Student: The target is stage V sporulation protein AE from Bacillota, possibly just one domain of it.

Its sequence: MAKKRVIVVTDGDGRAKAAARQAARNLGLHYIERSAGTPTLTSGAALAAMAKQAPVEPVIVMFDDHGKKGKGLGERALEEFAADPEIEIVGAVAVASNTKSDRPVTVDESVTKEGEVTGGPVGKSGSPEPPGHKRLEGDTVGILSRLEIPKIVGVGDLGKMDSQDAVEKGALITTRAIREILDEQQM

The starting 64-residue minibinder: SLVAETRELARLVMRAQGFTESGEPDDALNDEYERRIDELEAKFEDEDEFHNLLFRFVTELWAQ

Folding the sequences together gives this model.
Amino acid sequence: MAKKRVIVVTDGDGRAKAAARQAARNLGLHYIERSAGTPTLTSGAALAAMAKQAPVEPVIVMFDDHGKKGKGLGERALEEFAADPEIEIVGAVAVASNTKSDRPVTVDESVTKEGEVTGGPVGKSGSPEPPGHKRLEGDTVGILSRLEIPKIVGVGDLGKMDSQDAVEKGALITTRAIREILDEQQM
Amino acid sequence: SLVAETRELARLVMRAQGFTESGEPDDALNDEYERRIDELEAKFEDEDEFHNLLFRFVTELWAQ
């Protein structure tokens, strides 16, 4: 049975919601509106059902813990979602924030607020972290820690980053991050 | 009560996310419900209690 391919985003607030919607529109992808929220207030089973019904792939799905230490609602939903044998997570967009993470994540690359790809993590503004840093800090990124995800792309605060990711400008940084995942997976 | 406030917040979340009869999200409400989440969370002794209660109420409203 063919698996439904999904891109996970570790942010669900209103700016991120608008940016993800715009990025999906730009790329001709499907975005699960009900996955937005901070914290995630939809079950992983419901999100998986919605993803499997989507007309195109990959599907963009958001998960957000609202900064909770330990296992929050976003992580619980993601675990349930990822356990569905018909779901394949092909990449994740890991969103940085100023809140120190219990479980920062190693990224494969990041997209800076200038739209450039860099090999290390970025901060909330979308600026590269100093040399030698390998882990991205964010209030929800830790939910990725127990999953084997082929490509993790770091970004700053979706829909912001000194206006470089503004929806009015096309959410260009969010869009680029998702495109990096699509390119890696030859989609 | 905190329970009553959480239920009211769940109704606001439903409107913001478009989980109403209209089915249209209202992005103008996003900032408000997010602020109210922060405010109400601070009143609970246990944030897990608040998050679980809010989830339960949203789920109940969705099932209606």
């Amino acid at each position: 049975m063919a698996k439904k391919r999904v891109i996970v985003v570790t942010d669900g607030d209103g700016r991120a919601k608008a940016a993800a919607r715009q990025a999906a529109r730009n790329l001709g992808l499907h975005y699960i509106e009900r996955s937005a929220g901070t914290p995630t207030l939809t079950s992983g089973a419901a999100l998986a059902a919605m993803a499997k019904q989507a007309p195109v792939e990959p599907v963009i799905v958001m998960f957000d813990d609202h900064g909770k230490k330990g296992k929050g609602l976003g992580e619980r939903a993601l675990e349930e979602f990822a356990a569905d044998p018909e779901i394949e997570i092909v990449g994740a967009v890991a969103v940085a924030s100023n809140t120190k993470s219990d479980r920062p994540v190693t990224v494969d690359e990041s997209v800076t607020k200038e739209g450039e790809v860099t090999g290390g993590p970025v901060g909330k503004s979308g600026s590269p972290e100093p040399p030698g840093h390998k882990r991205l800090e964010g209030d929800t990124v830790g939910i990725l820690s127990r999953l084997e995800i082929p490509k993790i792309v770091g970004v700053g605060d979706l829909g912001k980053m000194d206006s470089q990711d503004a929806v009015e400008k096309g959410a260009l940084i969010t869009t680029r991050a998702i495109r990096e995942i699509l390119d890696e997976q030859q989609m | 009560s905190l329970v009553a406030e959480t239920r009211e917040l769940a109704r606001l979340v439903m409107r913001a996310q478009g989980f109403t009869e209209s089915g249209e999200p209202d992005d103008a409400l996003n900032d408000e419900y997010e602020r109210r989440i922060d405010e109400l969370e601070a009143k609970f002794e246990d944030e897990d209690e608040f998050h679980n209660l809010l989830f339960r109420f949203v789920t109940e409203l969705w099932a209606q």

Where is the site?

Tutor: It centres on the target's loop from Ala36 to Ser43, flanked by Asp13, Gly14, Lys17, Arg21 and Arg34, and by His66, Lys68, Leu73 and Arg76. All structures and binding outcomes here are computed, not measured.

Student: With the starting design as template, what does I37L do? Binder Ile37, in helix 2, rests against target His66.

Tutor: It underperforms badly in silico. Leucine still meets His66, but binder Asp27 loses its salt bridges and Gln17 its hydrogen bond. The different branching may shift how the helix sits.

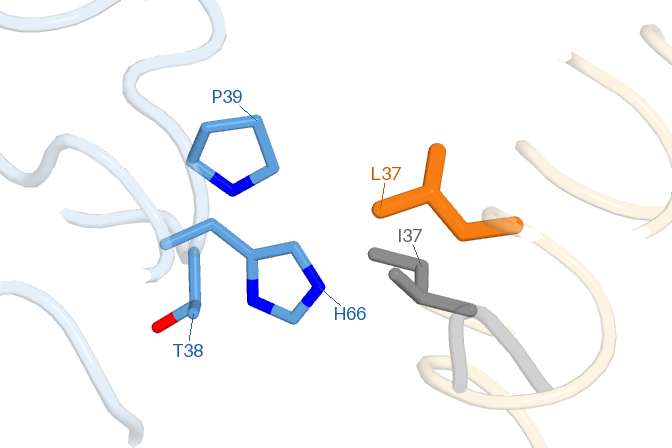
I37L near target Thr38, Pro39 and His66, with the old side chain gray, the new orange and target residues blue. Dashes in these pictures mark polar contacts in a single prediction; some don't hold up in repeat predictions, and the text doesn't count them.

Student: And F19A+V58K? The binder's loop residue Phe19 touches target Arg34, and Val58 in helix 3 touches target Leu41.

Tutor: Predicted binding weakens sharply, with no reliable placement of the binder. Losing the ring or putting charge beside leucine could each be responsible.

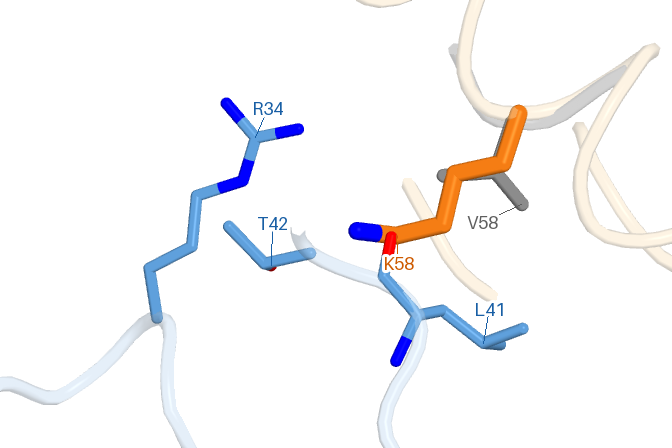
V58K overlaid on the template pose, near target Arg34, Leu41 and Thr42.

Student: What about P25V+E34T+D38L? Binder Pro25 grazes target Lys17, Arg21 and Glu33. In helix 2, Glu34 touches target Asp13 and Thr38 and hydrogen-bonds to Gly14's backbone, while Asp38 hydrogen-bonds to target His66.

Tutor: This variant falls far behind in silico and has no dependable pose. Threonine may be too short to replace Glu34, and leucine's side chain cannot hydrogen-bond.

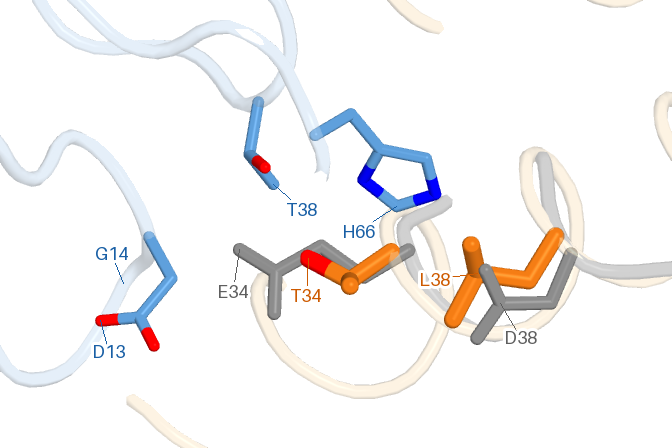
E34T+D38L overlaid on the template pose, near target Asp13, Gly14, Thr38 and His66.

Student: How does Y33T fare? Binder Tyr33 only brushes target Gly37 and Thr38.

Tutor: It is predicted to weaken binding greatly. Threonine keeps no stable target contact, and the binder shifts, bringing Gln17 and Phe19 against target Leu41. Tyrosine's bulk may brace the original arrangement.

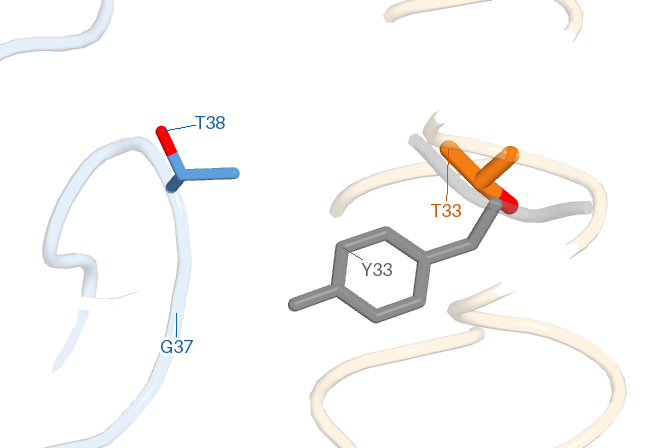
Y33T near target Gly37 and Thr38.

Student: And N52D, where binder Asn52 in helix 3 hydrogen-bonds to target Arg76?

Tutor: It underperforms by a wide margin in silico. Aspartate forms a salt bridge with Arg76, but contacts with target Ala36, Lys17 and Gly14 disappear. The local chemistry doesn't explain that.

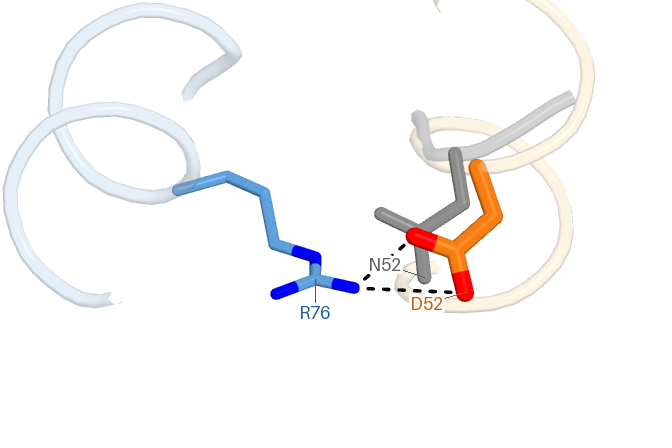
N52D beside target Arg76, with the old binder overlaid on the new pose.

Student: What of N30D+H51E+N52D? Binder Asn30 touches target Gly14, His51 lies against target Pro39 and Leu73, and Asn52 bonds to Arg76.

Tutor: Together they outperform the template in silico and are carried forward. Asp30, Glu51 and Asp52 form salt bridges with target Lys17, Lys68 and Arg76 respectively. Matching these positive charges may outweigh lost hydrogen bonds to Ala36 and His66. Binder Tyr33 also now bonds to target Thr38's backbone.

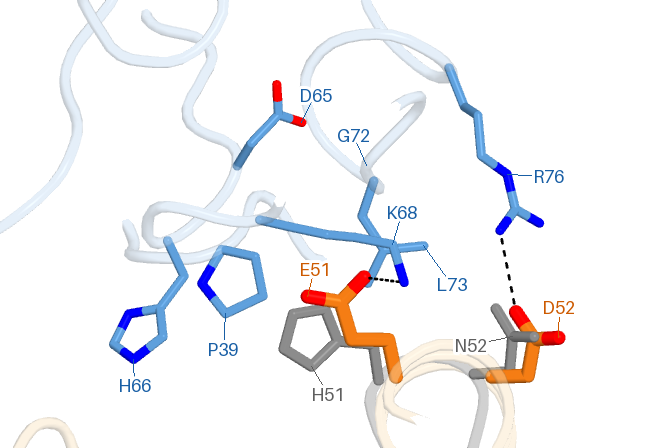
H51E+N52D near target Pro39, Lys68, Leu73 and Arg76.

Student: What happens with D52N, reverting the aspartate paired with target Arg76?

Tutor: Predicted binding is essentially unchanged, and the template keeps Asp52. Asparagine hydrogen-bonds to Arg76 instead. The preceding gain therefore probably comes from positions 30 and 51, and aspartate's effect seems to depend on its surroundings.

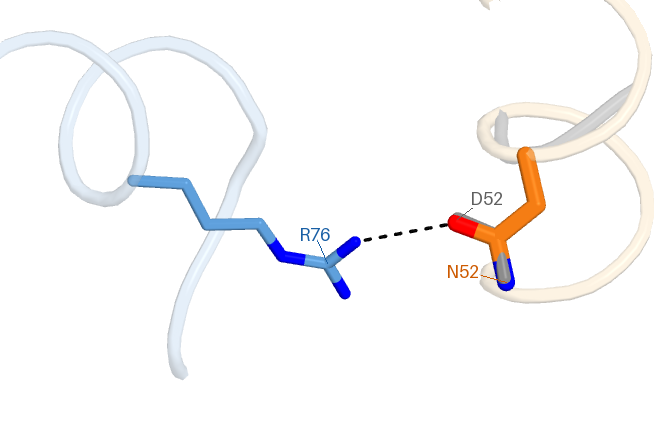
D52N beside target Arg76.

Student: And F19L+P25I+E34A? Binder Phe19 meets target Arg34, Pro25 now rests on target Glu33, and Glu34 bonds to Gly14 while sitting near the like-charged Asp13.

Tutor: The variant underperforms heavily in silico, without a credible pose. Alanine removes possible repulsion but also the hydrogen bond, and either loop substitution could contribute.

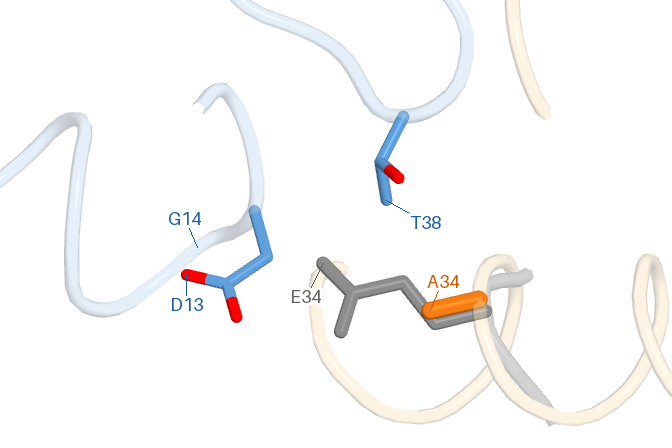
E34A overlaid on the template pose, near target Asp13, Gly14 and Thr38.

Student: How about V13T+P25V+D48E? Binder Val13 in helix 1 touches target Leu41, Pro25 touches target Glu33, and Asp48 pairs with target Lys68.

Tutor: Binding is predicted to be much weaker, and the placement is uncertain. These modest changes offer no clear explanation, though losing proline might loosen the binder's loop.

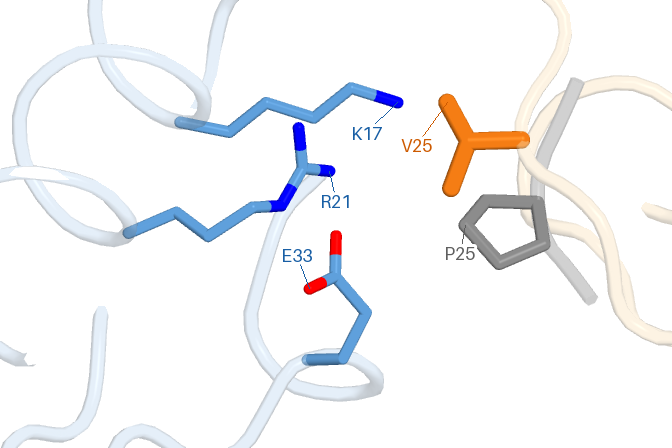
P25V overlaid on the template pose, near target Lys17, Arg21 and Glu33.

Student: What does E51F do? Binder Glu51 touches target Leu73 and forms a salt bridge with Lys68.

Tutor: It is predicted to strengthen binding and joins the template. Phenylalanine nestles among target Pro39, His66, Lys68 and Leu73, while binder Glu47 and Asp48 settle against Lys68. Covering this partly nonpolar patch seems worth more than the lost salt bridge.

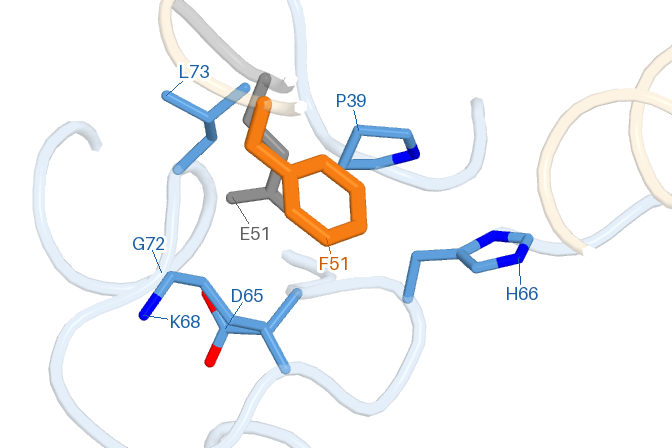
E51F among target Pro39, His66, Lys68 and Leu73.

Student: And Y33Q+E34W+D48T? Binder Tyr33 and Glu34 bond to the target backbone at Thr38 and Gly14, and Asp48 pairs with Lys68.

Tutor: In silico it underperforms severely, leaving no trustworthy pose. Tryptophan may crowd the backbone that glutamate bonded to, but the missing tyrosine ring or aspartate charge could matter as much.

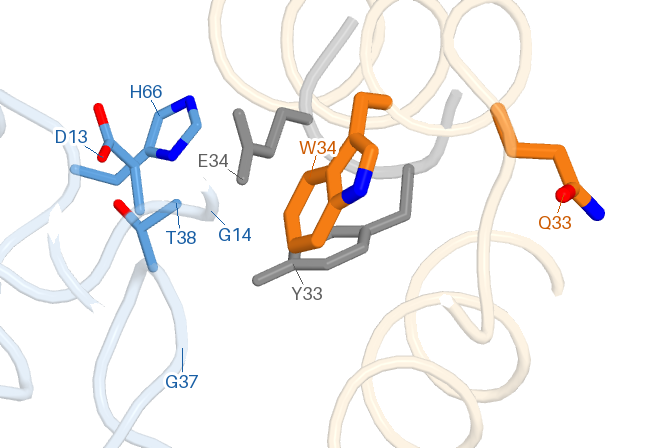
E34W+Y33Q overlaid on the template pose, near target Asp13, Gly14, Gly37 and Thr38.

Student: What about Q17R+W62K? Binder Gln17 in helix 1 now touches target Gly37, and Trp62 in helix 3 skims target Arg34.

Tutor: The pair outperforms in silico and becomes part of the template. Arg17 lies against target Gly37 and Leu41 and hydrogen-bonds to the backbone of Thr38 and Pro39. Lys62 bonds to Leu41's backbone and to Thr42, although binder Val13 leaves Leu41. Long hydrogen-bond donors plausibly suit this loop's exposed oxygens, but neither substitution can be credited alone.

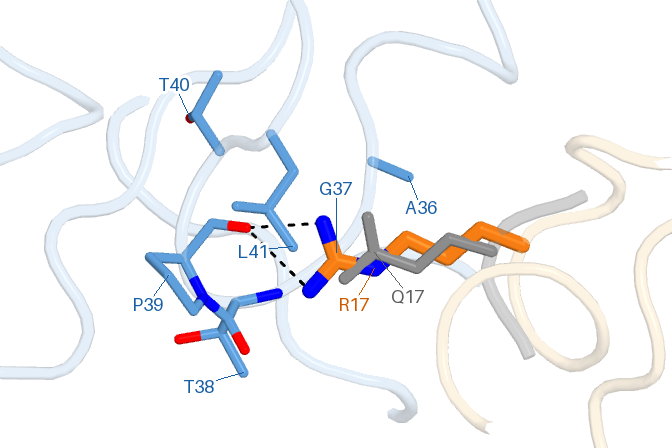
Q17R along the target loop from Ala36 to Leu41.

Student: How does Y33S+E47Y+F51V do? Binder Tyr33 bonds to target Thr38, Glu47 touches Lys68, and Phe51 covers the patch around Pro39 and Leu73.

Tutor: A large loss of binding is predicted, with no convincing pose. Serine and valine probably cannot span the space the rings filled, and an acid beside Lys68 is gone too.

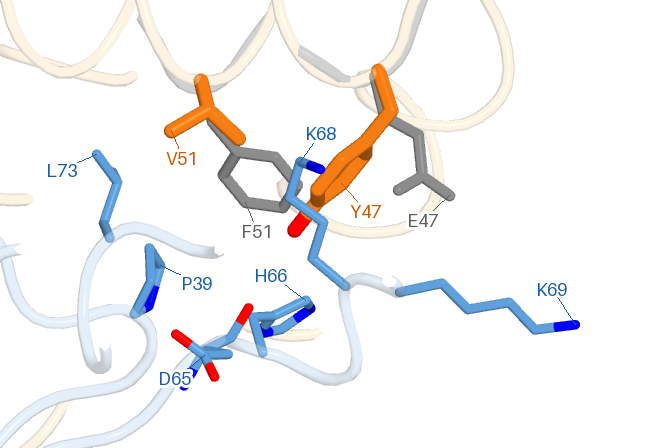
F51V+E47Y overlaid on the template pose, near target Pro39, His66, Lys68 and Leu73.

Student: And R17G+D27S+D48S? Binder Arg17 holds the target loop, Asp27 pairs with target Lys17 and Arg21, and Asp48 with Lys68 and now Arg76.

Tutor: It greatly underperforms in silico, and the binder finds no well-defined position. Stripping hydrogen bonds and salt bridges from across the interface is the likely cause.

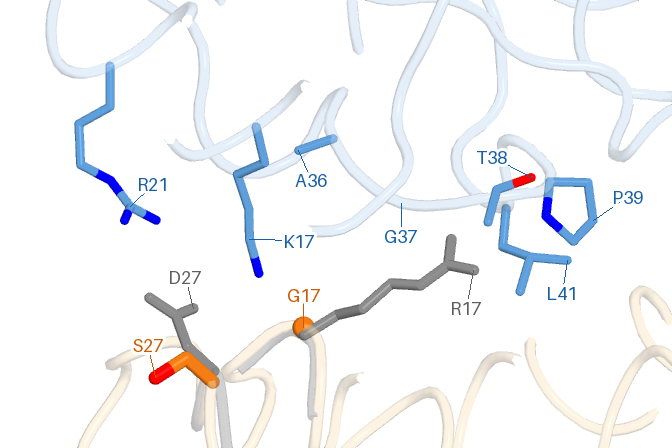
R17G+D27S overlaid on the template pose, near target Lys17, Arg21, Thr38 and Pro39.

Student: What does F19S+E34R do? Binder Phe19 leans on target Arg34, and Glu34 bonds to Gly14 beside Asp13.

Tutor: It is predicted to weaken binding drastically, again with an unresolved pose. Arginine might complement Asp13, but it cannot accept a backbone hydrogen bond as glutamate can, and serine offers Arg34 no ring.

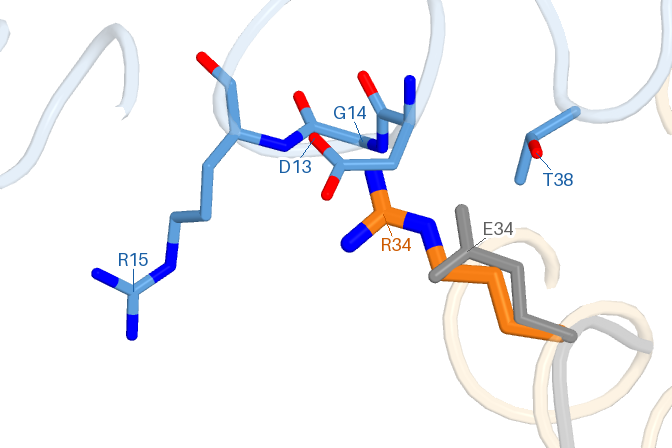
E34R overlaid on the template pose, near target Asp13, Gly14, Arg15 and Thr38.

Student: Which design comes out best?

Tutor: The one carrying Q17R+N30D+H51F+N52D+W62K, which far outperforms the start in silico and has a confidently predicted interface.

Its sequence: SLVAETRELARLVMRARGFTESGEPDDALDDEYERRIDELEAKFEDEDEFFDLLFRFVTELKAQ

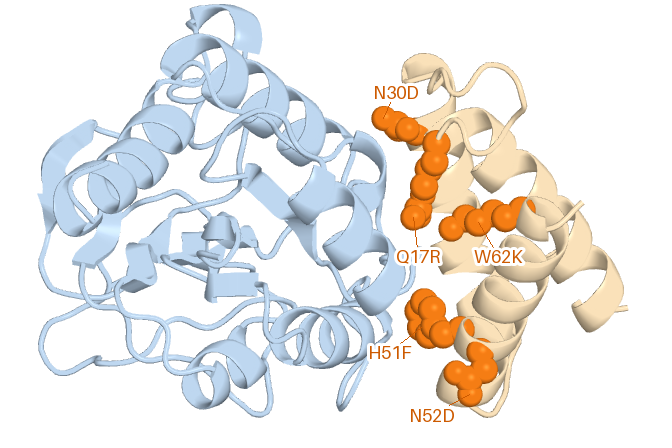
The final complex, with the target pale blue, the binder pale orange and side chains that differ from the start as orange spheres.

Student: So what does this target want from a binder?

Tutor: The predictions favor an aromatic ring at binder position 51, over target Pro39 and Leu73, with nonpolar Leu54, Phe55 and Val58 around target Leu41. They favor long donors at binder positions 17 and 62 for the target's loop, and acids at 27, 30 and 48 facing its lysines and arginines. In the improved background, position 52 accepts aspartate or asparagine.

They argue against replacing binder Ile37 with leucine or shrinking Tyr33. Phe19, Pro25 and Glu34 also look worth keeping, though they only ever change alongside other residues. Avoid counting on a salt bridge alone, since the predicted fit of the whole interface can worsen even as one forms.